A lone tyrosine sits partway along the first strand of this target, the protein of a DNA damage-inducible SOS regulon gene from Gammaproteobacteria that depends on cyclic AMP and H-NS. Valines and an isoleucine keep it company on that strand, and a helical stretch with several charged side chains lies nearby. The binder is an 84-residue minibinder. All structures and binding effects here are predicted by a model, so please don't take them as experimental results.

Target sequence: MAVEIKYVVVRKGEEKMTFASKKEADAFDKMLDMAEVLSGWLATSPLAMDEQQNEALGLFMAENKDTLQQVLRTGRLPEENASGENADAAESKLRAVAG

Starting binder: GVEIPIKIPKKDYPDIDVEVEIDIDENGNLVFIITITRNGEIRVIVIITVDLEGITEPIIIIELEVDIDGKIVRITIYIIKKNQ

Folding the sequences together gives this model.
Amino acid sequence: MAVEIKYVVVRKGEEKMTFASKKEADAFDKMLDMAEVLSGWLATSPLAMDEQQNEALGLFMAENKDTLQQVLRTGRLPEENASGENADAAESKLRAVAG
Amino acid sequence: GVEIPIKIPKKDYPDIDVEVEIDIDENGNLVFIITITRNGEIRVIVIITVDLEGITEPIIIIELEVDIDGKIVRITIYIIKKNQ
Repeated sequence: MAVEIKYVVVRKGEEKMTFASKKEADAFDKMLDMAEVLSGWLATSPLAMDEQQNEALGLFMAENKDTLQQVLRTGRLPEENASGENADAAESKLRAVAG
Repeated sequence: GVEIPIKIPKKDYPDIDVEVEIDIDENGNLVFIITITRNGEIRVIVIITVDLEGITEPIIIIELEVDIDGKIVRITIYIIKKNQ
């Protein structure tokens, strides 16, 4: 290739990740923004976590935001809605069929 | 010669700084290191490697956009190959 472009996402003076795709770099950048917001919010929780723990959990939540949103919306993990044999009433309870 | 005009529309982004470093790597490629800073903190570094020997056009235009907190930073790099 005559022209190659790489995008390095940086936070607090640290290079976090490098991408060849602007789309991937933008998505990662947005995920990190969310992780920072969540980390700050977790510091208000009753759990005695240090800053490193808040950051790790904030990152986990941001990386799995779709799962988190589904739990908040439905009260159920995706497996409970998507991977069960029958929705809400299997042999004992039916569950949504996994895609 | 090579001339490298760089266009940055600064009127829209008073809190964003764009710095460009131009270098030659060990293979003779032209390397642009573009550091995009918001409020004094580096947010994105764009690294562009150009193999001038592999390009036959007399003018190369590189356009890129970077989104920094909803602000779209547009950078245009012109590489003008001149006859010696």

The binder's third strand runs antiparallel to the target's first. Binder residues Arg43, Ile45, Ile47, Thr49 and Asp51 make backbone hydrogen bonds with target residues Val10, Val8, Lys6, Glu4 and Ala2, respectively. Between them, binder Val46, Ile48 and Val50 rest against target Tyr7, Ile5 and Val3. Each mutant is compared with the parent, meaning the best design up to that point.

The first mutant combines Asp51Glu and Gly54Ala in the loop after the third strand, and is predicted to be tolerated. Glu51 keeps the backbone bond and packing that aspartate has with target Ala2, while position 54 only grazes Ala2 either way. With no clear gain, the parent stays.

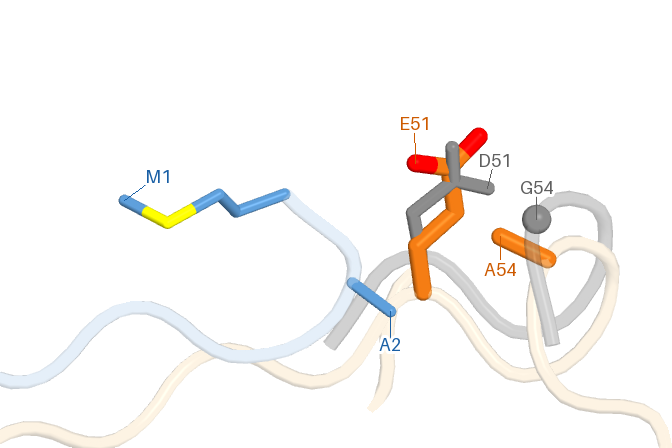
Asp51Glu and Gly54Ala near target Met1 and Ala2, with old side chains in gray, new ones in orange and target residues in blue. Dashes in these pictures mark polar contacts in a single prediction; some don't hold up in repeat predictions, and the text doesn't count them.

Ile47Lys with Val50Met, both on the third strand, is predicted to be severely damaging. In the parent, these positions pair with the backbone of target Lys6 and pack against target Val3, but the mutant cannot be placed reliably. Both edits remove beta-branched residues, which favor extended strands, so the pairing edge may suffer. Neither can be blamed separately.

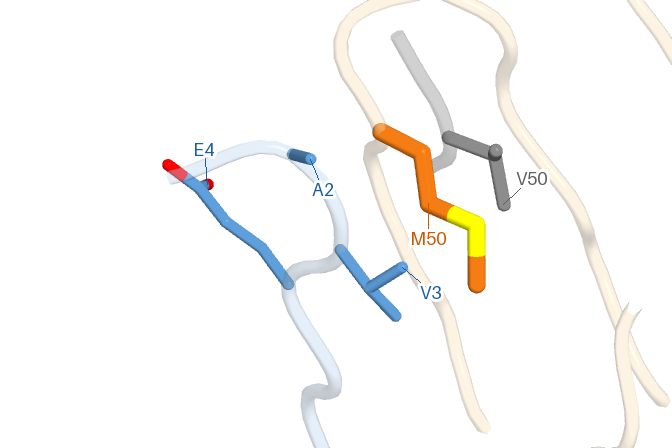
Val50Met overlaid on the parent's pose, with target Ala2, Val3 and Glu4.

Ile42Val and Ile45Trp, earlier on the same strand, are together predicted to be damaging. Both positions still touch target Val10, and Trp45 keeps the backbone bond to target Val8 while adding packing against Val8 and Glu15. The contacts alone don't explain the loss. The bulky indole may fit awkwardly, or the shorter valine may cover Val10 less well.

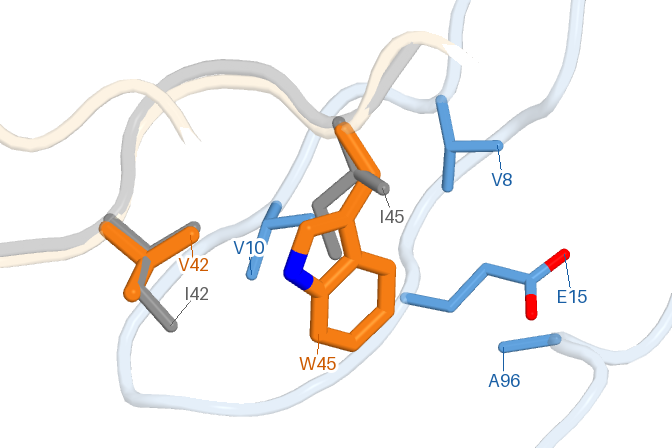
Ile42Val and Ile45Trp with target Val8, Val10 and Glu15, the parent overlaid on the mutant's pose.

For Ile48Glu plus the fourth-strand edit Asp67Glu, the prediction is strongly damaging. The parent's Ile48 lies against target Ile5 and its Asp67 skims target Asp26 and Asp29, whereas the mutant has no dependable bound structure. Putting a carboxylate into a hydrophobic contact is the likelier cause, although lengthening an acid near two target acids could contribute.

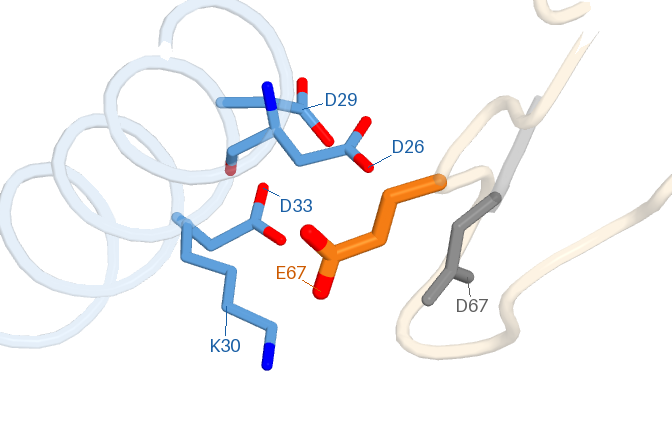
Asp67Glu overlaid on the parent's pose, with target Asp26, Asp29, Lys30 and Asp33.

On its own, Asp67Tyr is predicted to be tolerated. The ring packs against target Asp26, where aspartate makes only a glancing contact. There seems to be room for a large neutral residue beside the helix, but filling it brings no evident benefit, and the edit is not kept.

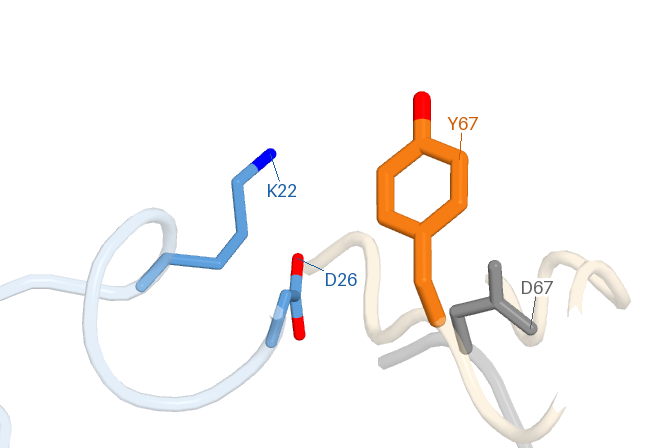
Asp67Tyr beside target Lys22 and Asp26.

The third-strand pair Ile42Arg and Ile47Thr is predicted to be very damaging. The original isoleucines cover target Val10 and pair with target Lys6, and without them the binder's position is uncertain. Arginine brings charge to a nonpolar contact, while threonine keeps beta branching but gives up hydrophobic surface. Either could matter.

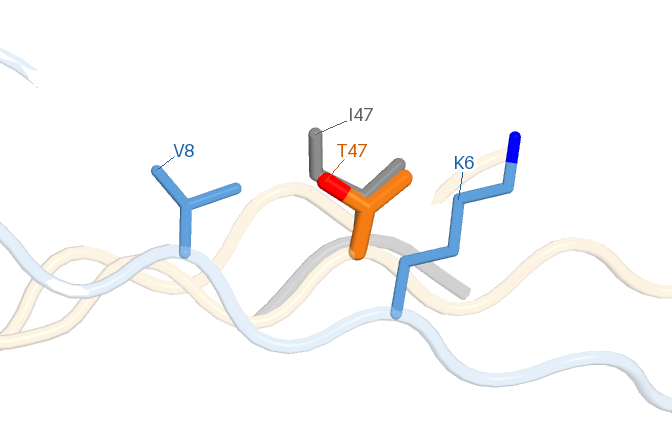
Ile47Thr with target Lys6 and Val8.

Swapping acid for amide with Asp67Asn is predicted to be neutral. Like aspartate, asparagine stays at the fringe of target Asp26 and Asp29. Any repulsion from the original charge therefore appears to cost little, and the starting design remains the parent.

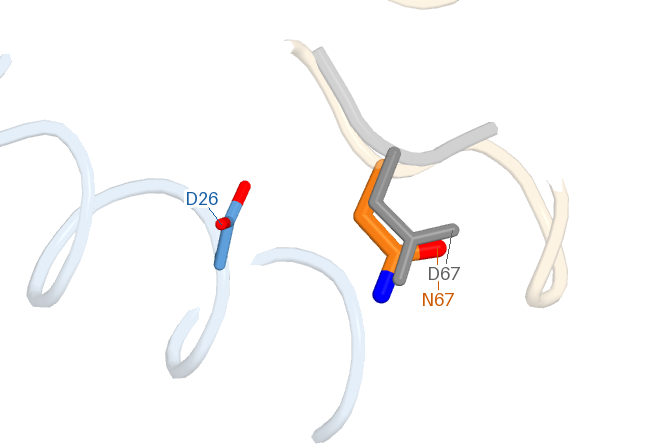
Asp67Asn next to target Asp26.

Asp51Trp, a big change in the loop, is predicted to be tolerated without improving on the parent. Tryptophan preserves both the backbone bond and the packing with target Ala2. Since aspartate, glutamate and tryptophan fare alike, this position probably contributes mainly through its main chain.

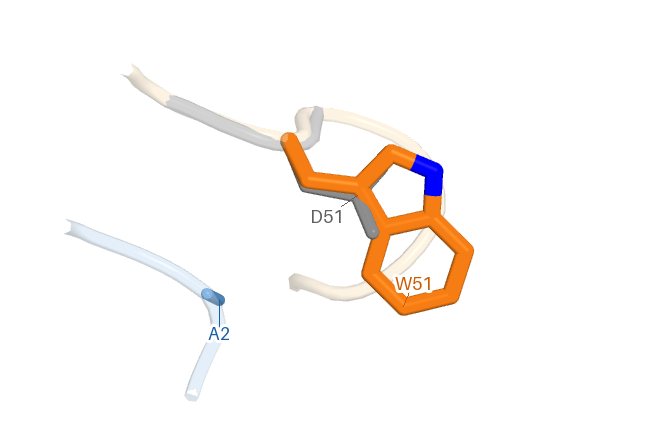
Asp51Trp at target Ala2, the parent overlaid on the mutant's pose.

Val44Met on the third strand, together with Gly54Lys in the loop, is predicted to be advantageous. Val44 hardly reaches target Val8, but the longer, flexible methionine settles against target Tyr7, and its sulfur-containing side chain is a natural partner for an aromatic ring. Lys54 turns a marginal contact with target Ala2 into real packing. Either or both could supply the gain, and this mutant becomes the parent.

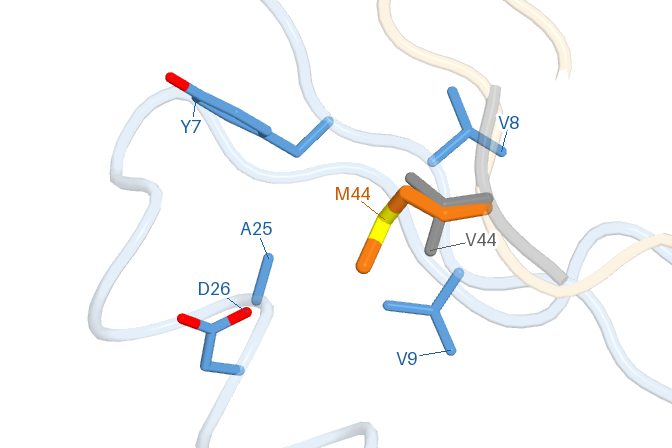
Val44Met among target Tyr7, Val8, Val9, Ala25 and Asp26.

Combining Arg43Asp and Ile45Ala on the third strand is predicted to be severely damaging. Arg43 forms salt bridges with target Asp29 and Asp33, despite lying near target Arg11, and Ile45 covers target Val10. The mutant yields no trustworthy pose. Aspartate would face two like charges and alanine would offer Val10 much less surface, so both edits are suspects.

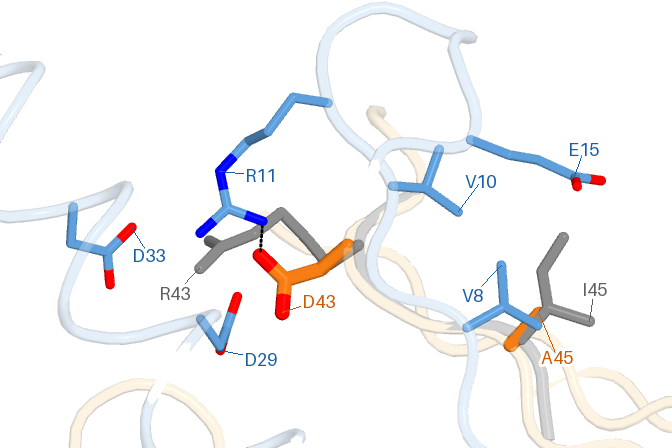
Arg43Asp and Ile45Ala with target Val8, Val10, Arg11, Asp29 and Asp33.

When Arg43Asp comes with its neighbor Ile42Phe, the mutant is predicted to be heavily damaging as well. The parent's packing on target Val10 and bridges to target Asp29 and Asp33 give way to an unresolved arrangement. The charge reversal is common to both mutants, which points toward position 43 and leaves phenylalanine's own effect unknown.

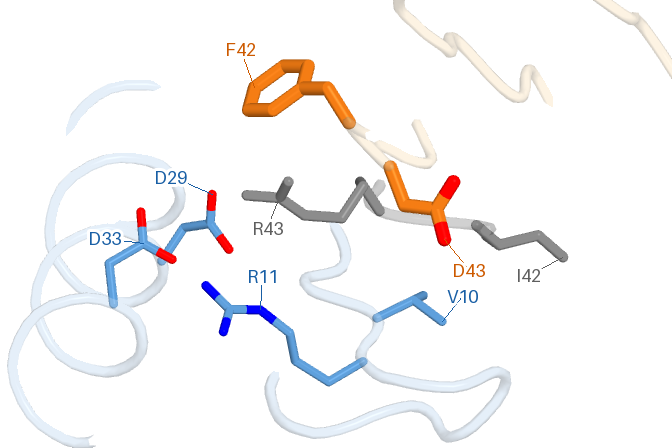
Ile42Phe and Arg43Asp near target Val10, Arg11, Asp29 and Asp33.

Glu65Asp and Asp67Asn, on the fourth strand, are predicted to be tolerated. Position 65 goes from brushing target Lys22 to making a backbone-involving hydrogen bond with it. Meanwhile, Asn67 loses the salt bridge to target Lys30 that Asp67 has in the current parent. These changes may cancel or may both be minor, and neither edit is carried forward.

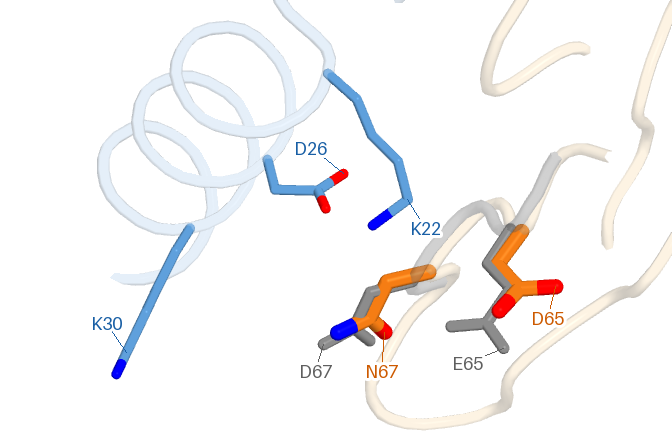
Glu65Asp and Asp67Asn alongside target Lys22, Asp26 and Lys30.

A mutant carrying Glu41Ile and Ile45Leu on the third strand is predicted to be damaging. Position 41 has no consistent target contact before or after. Leu45 retains the backbone bond to target Val8 and the packing on Val10, and adds packing on Val8, so no lost contact explains the result. Leucine's weaker strand preference is one possibility, and the removal of a surface charge at 41 is another.

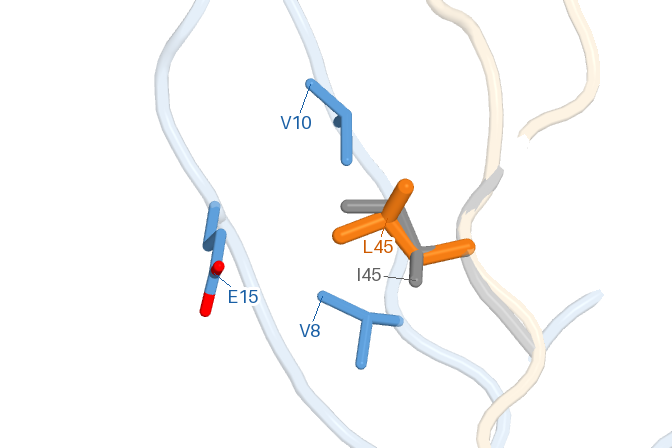
Ile45Leu with target Val8, Val10 and Glu15.

The single edit Arg43Met is predicted to be strongly damaging. Methionine is long and flexible but cannot form arginine's salt bridges with target Asp29 and Asp33, and no reliable complex emerges. This isolates position 43. Read alongside the aspartate mutants, it suggests that attraction to those two acids far outweighs any repulsion from target Arg11.

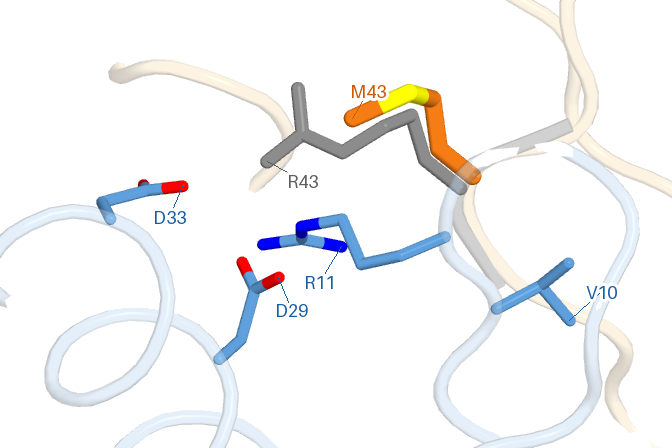
Arg43Met among target Val10, Arg11, Asp29 and Asp33.

Trimming a fourth-strand side chain with Leu64Ala is predicted to be advantageous. Neither residue has a lasting contact with the target, though the neighboring binder Glu65 now packs against target Lys22. The effect is presumably indirect, perhaps a small adjustment in how the binder's sheet sits. Ala64 joins the parent.

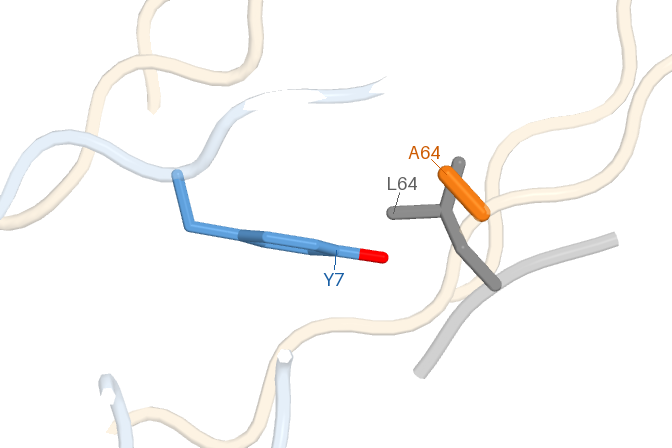
Leu64Ala shown with target Tyr7.

Ile42Lys on the third strand plus Glu63Arg on the fourth is predicted to be very damaging. Lys42 still lies against target Val10, and position 63 remains at the edge of target Ile5, so the contacts say little about why. Lysine may be a poor substitute for a branched hydrophobic residue, or the added positive charge from both edits may be unfavorable.

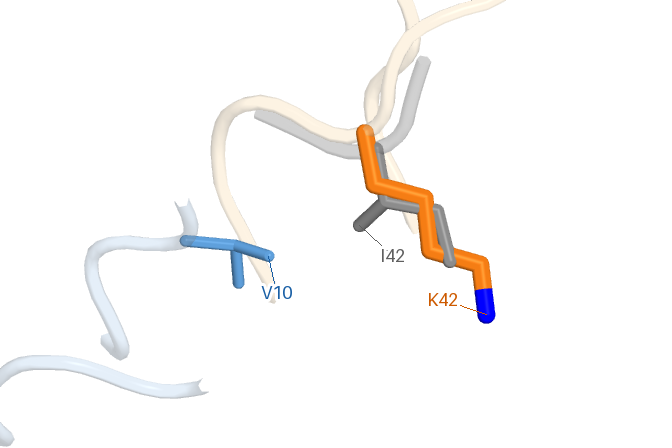
Ile42Lys beside target Val10.

Ile60Glu on the fourth strand and Asp69Lys in the loop beyond it are jointly predicted to be advantageous. Asp69 sits near the like charges of target Asp29 and Asp33, whereas Lys69 packs against Asp33. Position 60 goes from no regular contact to just grazing target Val3. Elsewhere, binder Arg43 gains packing on target Arg11 and binder Asp67 gains a backbone-involving hydrogen bond with target Asp26, while binder Ile55 loses its packing on target Ala2. Relief of repulsion at 69 is the most plausible reason, though it is not isolated. Both edits are kept.

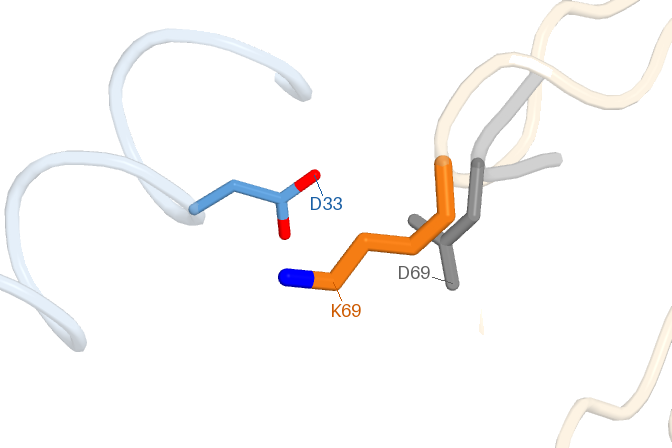
Asp69Lys next to target Asp33.

That mutant is the best design overall, carrying Val44Met, Gly54Lys, Ile60Glu, Leu64Ala and Asp69Lys. It is predicted to be far better than the start, with a confidently modelled interface.

Final binder: GVEIPIKIPKKDYPDIDVEVEIDIDENGNLVFIITITRNGEIRMIVIITVDLEKITEPIEIIEAEVDIKGKIVRITIYIIKKNQ

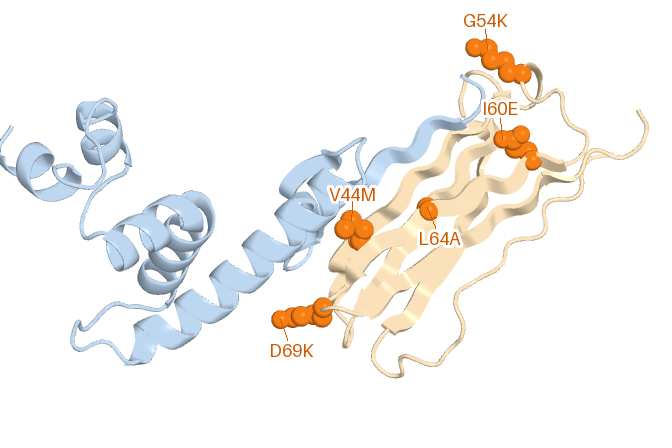
The final complex, with the target in pale blue, the binder in pale orange and side chains that differ from the start as orange spheres.

If you design against this target, the predictions favor a binder strand that pairs with the target backbone from Ala2 to Val10. Keep branched hydrophobic residues along it, with isoleucine at binder positions 42, 45, 47 and 48 and valine at 46 and 50. That advice rests on paired edits and, for Val46, on contacts alone. Target Tyr7 is covered in the final model by binder Met44, Val46 and Val66, with the long methionine also reaching target Val9 and Asp29.

Facing target Asp29 and Asp33, the predictions favor positive charge, most clearly arginine at binder position 43 and probably lysine at 69. Lysine at 54 and glutamate at 60 belong to favored pairs, and a small residue at 64 helps by itself. Binder positions 51 and 67 accept quite different side chains with little predicted change. Avoid neutralizing or reversing Arg43, and be wary of putting charged residues in place of the pairing strand's isoleucines or of reshaping Ile45 merely to add contacts.